# Nanobody design against a Pseudomonas DUF1652 protein

The target is a DUF1652 domain-containing protein from Pseudomonas: MFLSALELRNIIESSFLPKRCQCSLTPDLLMSVKVFADGQTDQVDLLATGIDAKSLTSSREINNLIAGLRTDMQQRAEMQPLHPDRQAL

The starting nanobody, numbered sequentially along the chain and not by an antibody scheme, is: QVQLVESGGGLVQAGGSLRLSCVVSGSLFELLAIGWYRQAPGKQRELVAAINLFGDTYYVDSVKGRFTISKDNAKKTVYLQMNSLKPEDTADYFCNLLKITELLNLVWGQGTQVTVSS

Predicted structure:
């Protein structure tokens, strides 16, 4: 009753603009969020899977999820150098 | 259920300014990405500007530098400040959720008319 699956997906995907984002939900309310790198590429800046969307019953919980995902994306970007190789990390 | 009401349109001379308001009902306001759209006579409705929950903004090229979208969470209101208006900006203006997911059905309000005379 709080949000439909389409409404939730729209909120999540719009929160990463201008980056392209795909949010999916299974019938069991397991959520995946994929945020793509800038430009016309399939390179991924963030992939989060196995998110339990059943607990997203308030604005606060959804905001906390999105903020956490953006922090994770920023931390992953900071940990990867401009031209990473197997030895640099 | 989200309801959005537009206001602030009017007649203005070219080079002038207007500020449109979009008042949003409901408890979800701070999560919503909101877009301003416009529809000129005989044309399809087009997105003009958008703002998400973090305040990140988007503008179509034709309005960059002239239009500014903003939000006031306390008033549950999204604004479109339109400066340096041109006759080409004449249209009905609508606010709604920013539609990213193609299956989401949007329900449109009456809009607010902006007419820019030269």
């Amino acid at each position: 009753m709080f949000l439909s699956a389409l409404e939730l997906r729209n909120i999540i995907e719009s929160s990463f603009l201008p980056k392209r984002c795909q949010c999916s939900l299974t019938p069991d309310l397991l959520m995946s969020v994929k945020v793509f790198a800038d430009g016309q590429t399939d390179q991924v800046d963030l992939l989060a899977t196995g998110i339990d969307a059943k607990s997203l019953t308030s604005s606060r919980e959804i905001n906390n999820l999105i903020a956490g995902l953006r922090t994770d994306m920023q931390q992953r970007a900071e940990m990867q150098p401009l031209h990473p190789d197997r030895q640099a990390l | 259920q989200v309801q959005l009401v537009e206001s602030g349109g009017g007649l203005v001379q070219a080079g002038g300014s207007l500020r449109l308001s979009c008042v949003v009902s409901g408890s979800l306001f701070e999560l919503l990405a909101i877009g301003w759209y416009r529809q000129a006579p005989g044309k399809q409705r087009e997105l003009v500007a958008a703002i998400n929950l973090f305040g990140d903004t988007y503008y179509v090229d034709s309005v960059k530098g002239r239009f500014t979208i903003s939000k006031d969470n306390a008033k549950k209101t999204v604004y479109l400040q339109m400066n340096s208006l041109k006759p080409e900006d004449t249209a009905d203006y609508f606010c709604n959720l920013l539609k990213i997911t193609e299956l989401l059905n949007l329900v449109w309000g009456q809009g607010t008319q902006v007419t820019v005379s030269s």

All structures here are models, and the effects on binding are computed estimates that no experiment has tested.

## Side chains across the three CDRs

The first design swaps an aromatic residue in CDR2 for methionine, F54M, and computed binding stays about level. The nanobody's F54 lies against the target's I66 and R70. M54 only grazes those residues and S15, and the nanobody's L31 loses its contact with the target's N63. Methionine is long and hydrophobic, so it may cover enough of this surface to substitute for the ring. The starting design remains the incumbent, the best design so far and the basis for the next swap.

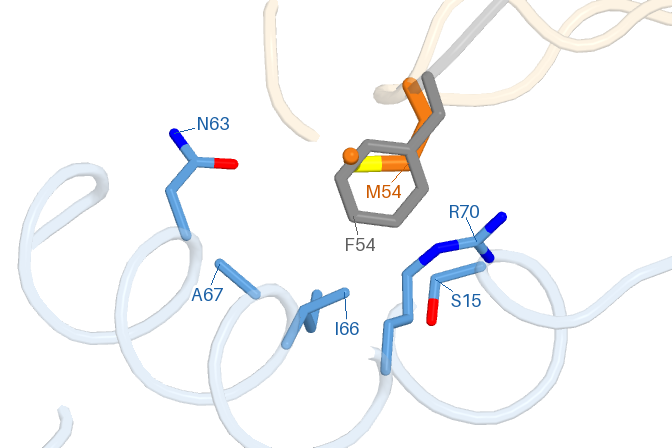
F54M near the target's S15, I66 and R70, with the old side chain in gray, the new one in orange and target residues in blue. Throughout, dashed lines are the polar contacts of just the one model drawn; the text goes by what most predictions agree on, which may be fewer bonds.

E30L, in CDR1, also leaves the modelled interaction essentially unchanged. The glutamate only brushes the target's S59, and the leucine finds no lasting contact. Farther away, the nanobody's L104 picks up the target's L6. Position 30 seems too peripheral for the loss of its charge to matter, and the swap is not kept.

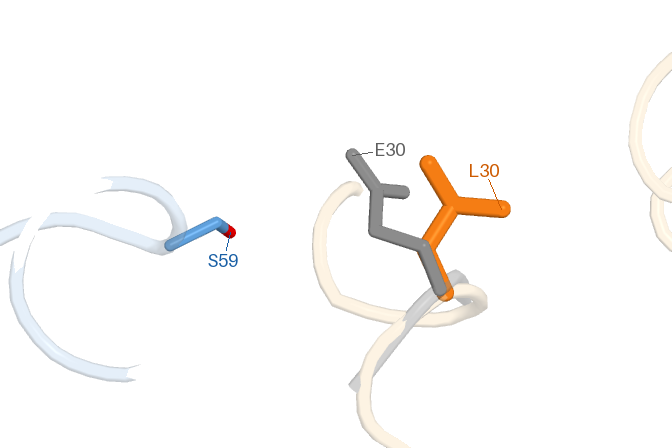
E30L with the target's S59.

In CDR3, L103F is expected to make little difference. Leucine and phenylalanine both rest against the target's L6, and the ring gains no other partner. Extra hydrophobic bulk appears to have nothing more to cover here, so the incumbent stands.

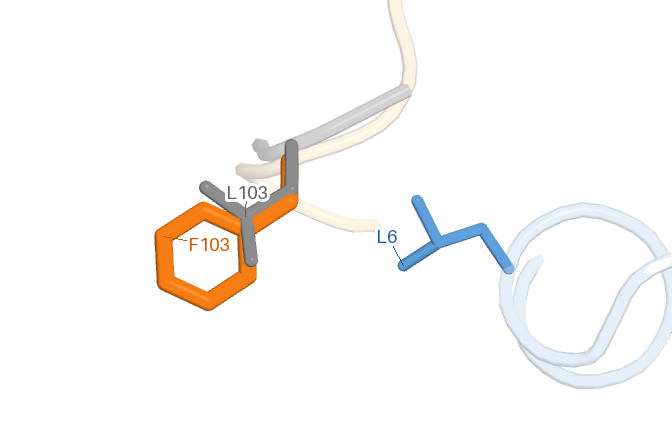
L103F beside the target's L6.

The design carrying T101D is predicted to bind about as tightly as the incumbent. The nanobody's T101 hydrogen-bonds to the target's N10 through its backbone and also bonds to E13. Aspartate gives up these bonds and forms a salt bridge with the target's R9, while L104 again reaches the target's L6. However, the new carboxylate sits close to the negative charge of E13. Attraction to one neighbour plausibly offsets repulsion from the other and the lost bonds. Threonine stays.

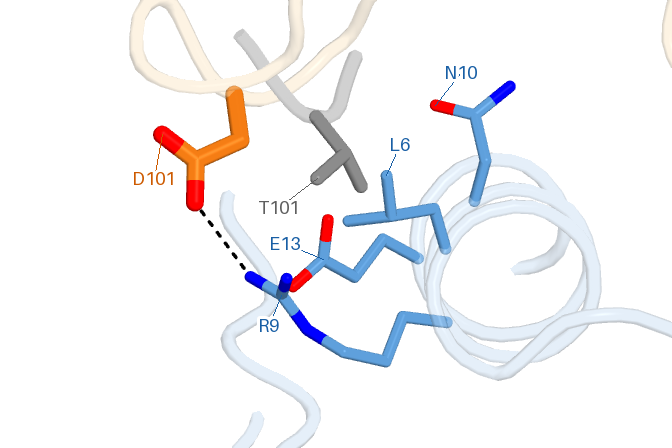
T101D among the target's R9, N10 and E13.

With L32R in CDR1, computed binding goes up. The leucine makes only glancing contact with the target's I11, whereas the longer, positively charged arginine forms a salt bridge with the target's E7. Contact with the target's L17 also passes from the nanobody's I100 to its N52. The likely source of the gain is that an underused position now supplies a partner for an acidic residue. This design becomes the incumbent.

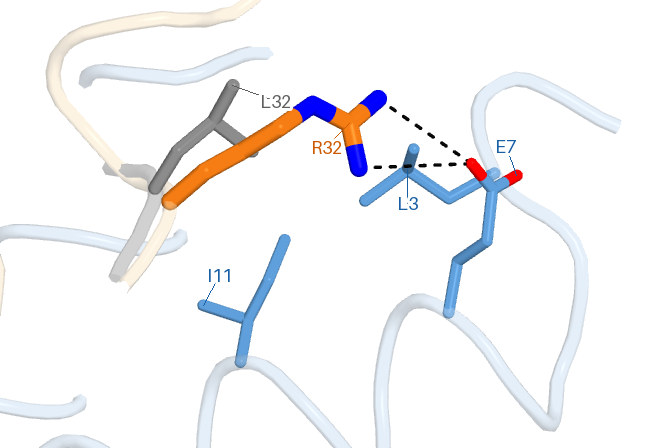
L32R with the target's L3, E7 and I11.

## The CDR2 aromatic and the leucines of CDR1 and CDR3

F54A is predicted to bind much more weakly. Alanine removes the ring that covers the target's I66 and R70, and the model no longer settles on a reliable placement of the nanobody, so the new contacts cannot be interpreted. Together with the tolerated methionine, this suggests that position 54 needs a side chain large enough to reach across that patch. F54 is retained.

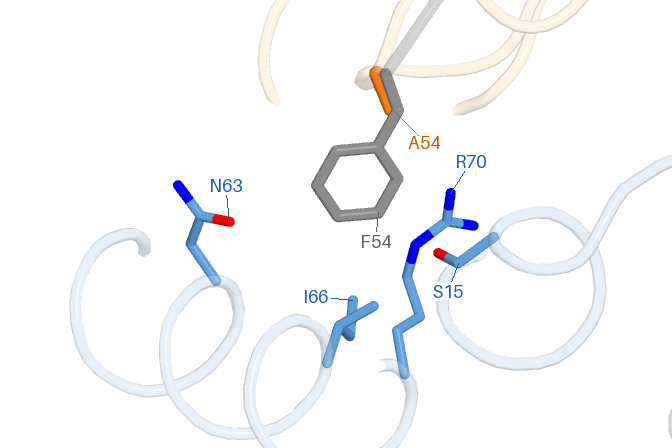
F54A laid onto the earlier design's pose, with the target's S15, I66 and R70.

The next design combines D56N, L98M and L104P, and the modelled interaction gets weaker. In CDR2, D56 touches the target's L17 and forms a salt bridge with R70; neutral asparagine loses the bridge and hardly meets L17. In CDR3, M98 preserves the leucine's backbone hydrogen bond to the target's N10 and its contact with L17, while P104 sits against the target's L6 instead of N10.

Two unedited nanobody residues lose contacts as well: N52 leaves the target's L17, and I100 loses its backbone bond to N10. The missing charge pair and a loop constrained by proline are both plausible causes, but this design cannot separate them. None of the three swaps is carried forward.

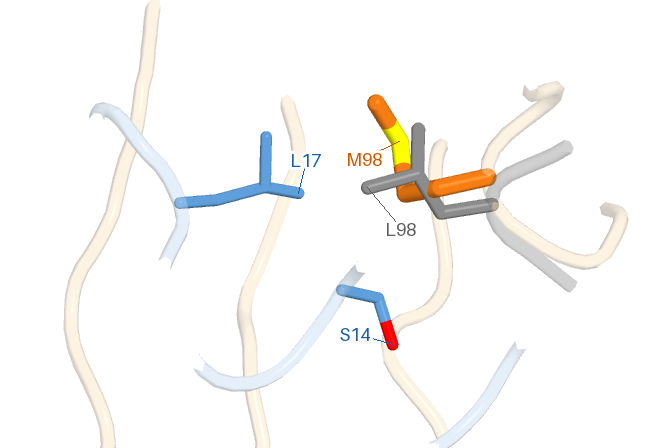
L98M, one of the three swaps, with the target's S14 and L17.

Making L28I, L31R and T101D together is expected to hurt greatly. The resulting complex is too uncertain for its contacts to be read. In the incumbent, L28 lies against the target's L3 and S59, L31 nestles among I11, S59, I62 and N63, and T101 bonds to N10 and E13. T101D alone was about neutral on the starting design, which directs suspicion toward CDR1. A long, charged arginine could fit poorly in the partly hydrophobic site of L31, although neither CDR1 swap is tested by itself. The incumbent is unchanged.

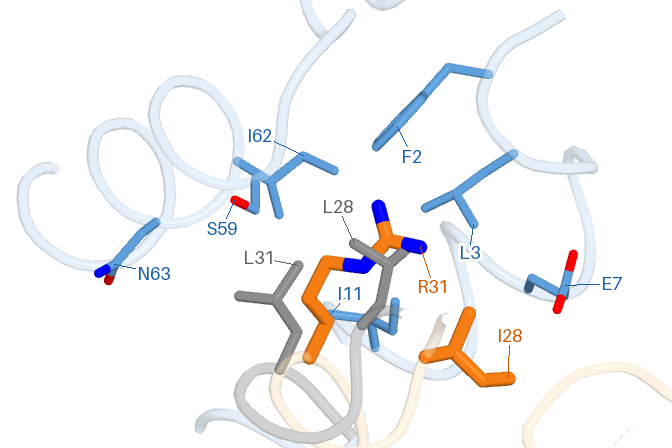
L31R and L28I laid onto the earlier design's pose, with the target's L3, I11, S59, I62 and N63.

## CDR3 and the neighbouring loops

L103G is expected to help. Removing the side chain leaves position 103 with only a faint contact to the target's L6, and the adjacent nanobody residue, L104, now lies against L6. Glycine permits backbone angles that are unfavorable for leucine or phenylalanine, so it may let CDR3 settle more comfortably. The contacts alone do not explain the gain, since L104 also reached L6 with E30L and T101D, to no net benefit. G103 joins R32 in the new incumbent.

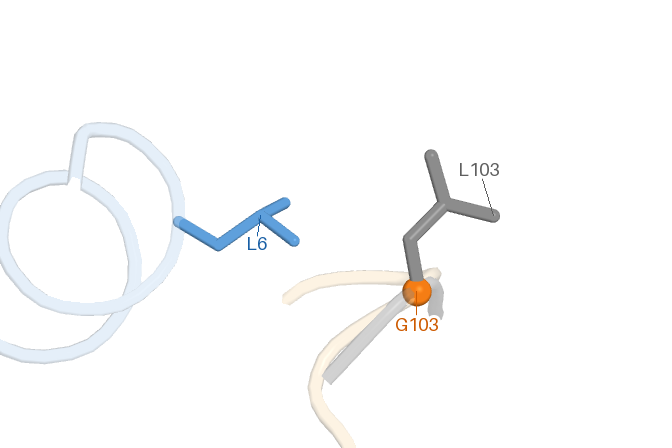
L103G beside the target's L6.

A design with L28R, L53G and I100L, one swap in each CDR, is predicted to bind more tightly. R28 keeps the leucine's contact with the target's L3 but loses S59. G53 gives up the contact with the target's S15 and makes no steady replacement. L100 behaves like the isoleucine, bonding through its backbone to the target's N10 and lying against E13 and S14.

Around position 53, the nanobody's F54 gains the target's A67 and D56 gains L17, while N52 loses a hydrogen bond to the backbone of S15. A more flexible CDR2 might account for this rearrangement, but no single swap can be credited. All three pass into the incumbent.

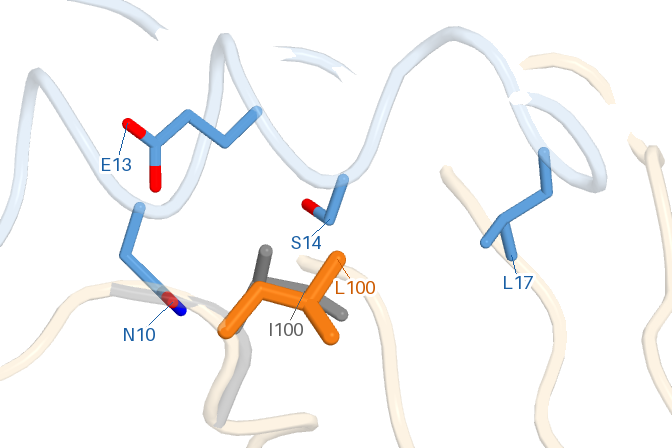
I100L, one of the three swaps, with the target's N10, E13 and S14.

Computed binding hardly moves with T57S in the nanobody's CDR2. Threonine just skims the target's L17, and serine just skims P18. Neither is well engaged, which probably explains why losing a methyl group matters so little. The incumbent keeps threonine.

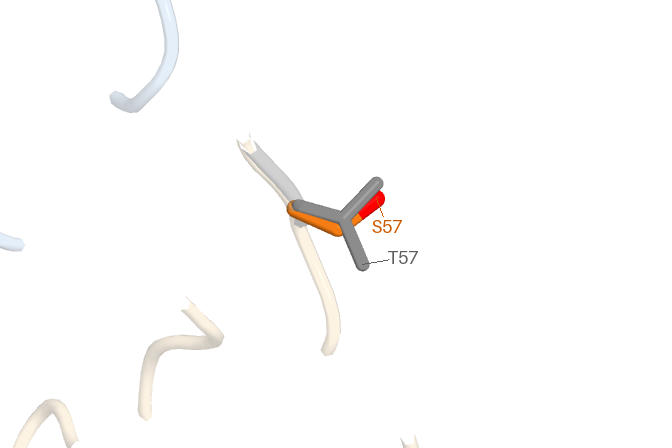
T57S, with no target residue close enough to be drawn.

## CDR1 at L3 and CDR2 at R70

R28L restores the original CDR1 residue, and the modelled interaction gets stronger. Arginine contacts only the target's L3, while leucine lies against both L3 and S59. The nanobody's N52 and F54 also gain contact with the target's S15. Leucine seems to fit between L3 and S59 better than the long, charged side chain does, and it becomes part of the incumbent.

This reversal also clarifies the earlier combination. Its predicted gain most likely came from L53G, I100L or both, in spite of L28R. A design that improves overall can still contain an unfavorable swap.

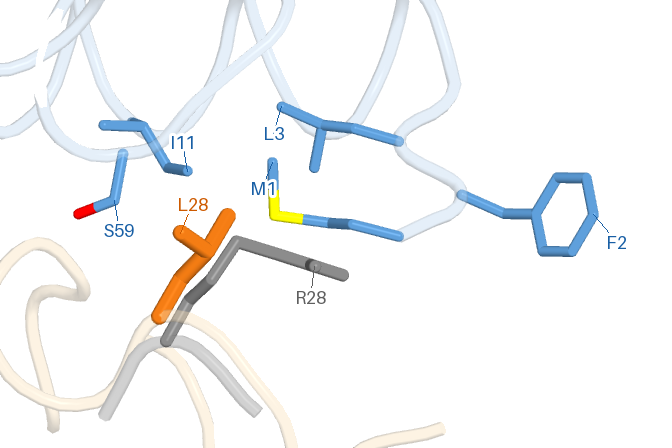
R28L with the target's L3, I11 and S59.

With D56L, computed binding goes down. Leucine maintains the contact with the target's L17 but cannot form the salt bridge to R70. Nearby, the nanobody's N52 loses its packing against the target's S15 and L17, and F54 loses A67. CDR1 gains a hydrogen bond from E30 to the target's S59 and contacts from L31 and R32 to I11, but these evidently do not compensate. As with the design containing D56N, loss of the charge accompanies a poorer prediction, suggesting that the pairing with R70 helps seat CDR2. Aspartate stays.

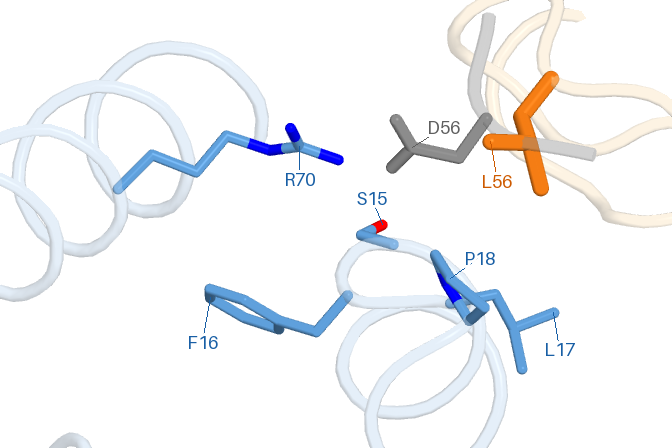
D56L with the target's S15, L17 and R70.

L28H has no appreciable effect on the modelled interaction. Histidine keeps the contacts with the target's L3 and S59 and adds a hydrogen bond to S59. The nanobody's L31 gains the target's I11, while N52 loses its packing on S15. The added bond may bring little because polar groups must give up bonds to water in order to pair with each other. The incumbent retains leucine.

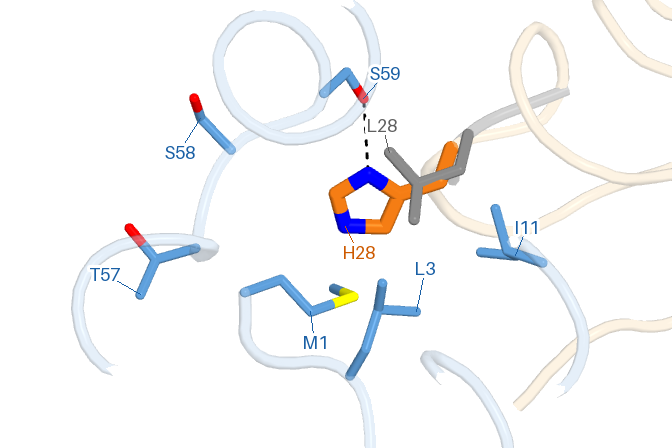
L28H with the target's L3 and S59.

A larger ring at the same position, L28Y, is likewise predicted neither to help nor to hurt. Tyrosine spreads over the target's L3, S58, S59 and I62 and hydrogen-bonds to the backbone of the target's T57. Again the nanobody's L31 gains I11 and N52 loses S15. The site appears to accept several side chains that span L3 and S59, without rewarding a broader footprint. L28 remains.

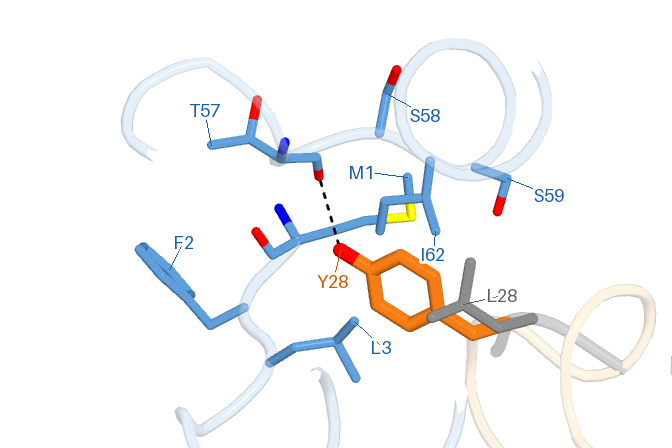
L28Y with the target's L3, T57, S58, S59 and I62.

## Along the target's helices, from N10 to R70

T101Y is expected to hurt. In the incumbent, T101 fits against the target's R9 and N10 and makes hydrogen bonds to N10, through both backbone and side chain, and to E13. Tyrosine touches the target's L6, R9 and N10 and bonds to the backbone of L6 and N10, but loses E13. The nanobody's L100 also loses its backbone bond to N10, and L104 comes away from L6 and E7. The ring probably displaces the surrounding loop, a cost that the compact aspartate did not appear to incur. The swap is dropped.

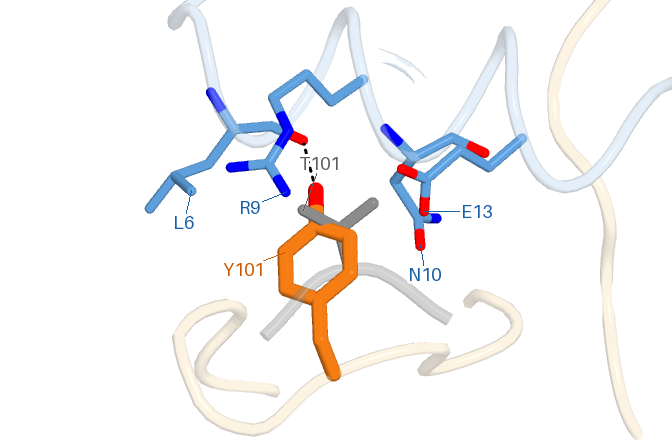
T101Y among the target's L6, R9, N10 and E13.

The modelled interaction becomes far weaker with N52L. The CDR2 asparagine hydrogen-bonds to the backbone of the target's S14 and lies against S15 and L17. Leucine is similar in size but has no polar group, and it keeps only L17. The nanobody's D56 loses both L17 and its salt bridge to R70, and F54 loses A67. New contacts from E30 to the target's S59 and from L100 to L17 do not make up the difference. The asparagine's bond thus appears to position its neighbours as well as itself, and N52 is kept.

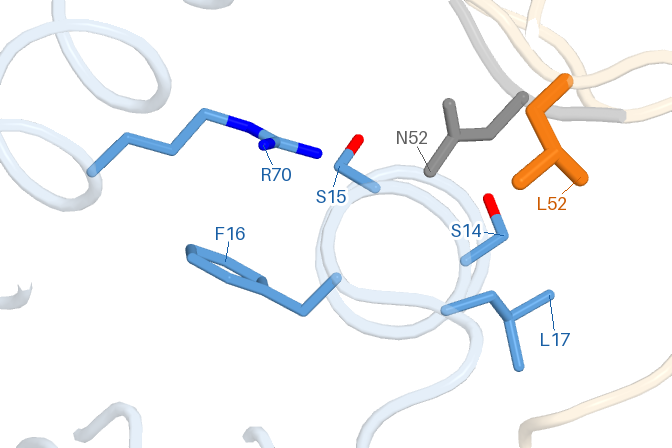
N52L with the target's S14, S15, L17 and R70.

Computed binding falls sharply with F54V. Phenylalanine now spans the target's S15, I66, A67 and R70, of which valine reaches only R70. The nanobody's N52 loses its packing on S15 and L17, and D56 loses L17, although E30 and L31 gain contacts with the target's S59 and I11, respectively. Hydrophobicity alone is apparently insufficient: short alanine and valine both fare badly, while the longer methionine was tolerated in the starting design. The incumbent keeps F54.

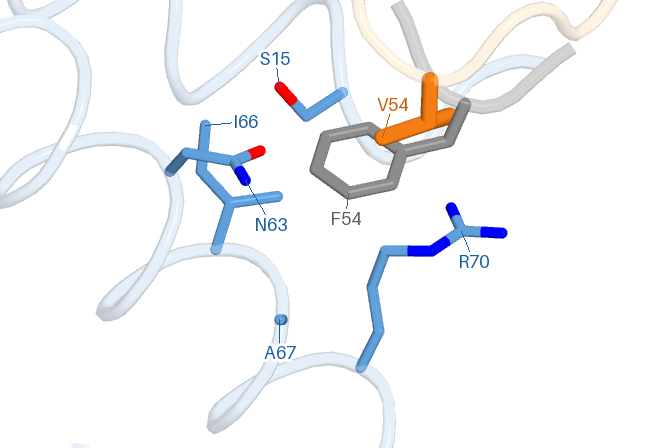
F54V with the target's S15, I66, A67 and R70.

## The assembled interface

The best design overall is the incumbent established by R28L. It differs from the start by L32R, L53G, I100L and L103G, is predicted to bind much more tightly, and has a confidently modelled interface.

Its sequence is: QVQLVESGGGLVQAGGSLRLSCVVSGSLFELRAIGWYRQAPGKQRELVAAINGFGDTYYVDSVKGRFTISKDNAKKTVYLQMNSLKPEDTADYFCNLLKLTEGLNLVWGQGTQVTVSS

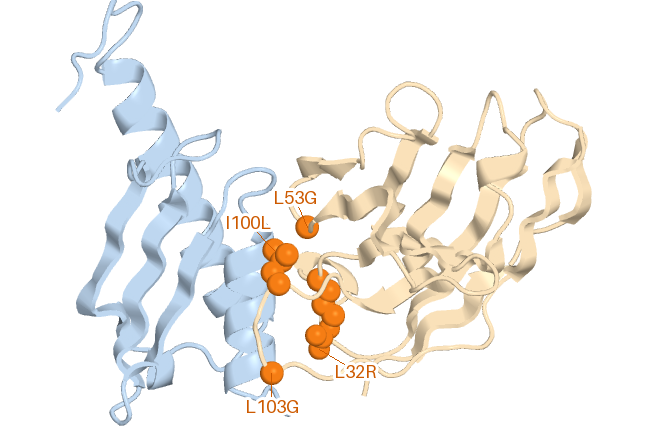
The whole final complex, with the target in pale blue, the nanobody in pale orange and the side chains that differ from the start as orange spheres.

## What this target wants from a binder

In CDR2, the predictions favor a large hydrophobic side chain at position 54 to cover the target's I66, A67 and R70. It is flanked by N52, which bonds to the backbone of the target's S14, and D56, which pairs with R70. Short side chains at 54 and leucine in place of either polar neighbour are the swaps to avoid.

In CDR1, they favor arginine at 32 opposite the target's E7, and a residue at 28 that spans L3 and S59. Leucine, histidine and tyrosine serve about equally there, and arginine less well. L31, against the target's I62 and N63, is prudent to preserve, although its only replacement came with other swaps.

In CDR3, the favored arrangement has the backbone of positions 98, 100 and 101 bonded to the target's N10, with L104 against L6. Position 101 suits a compact polar residue better than tyrosine, and 103 suits glycine better than a bulky hydrophobic one. G53 and L100 belong to the favored design, but their separate contributions are unresolved. The peripheral swaps at nanobody positions 30 and 57 offer no predicted gain.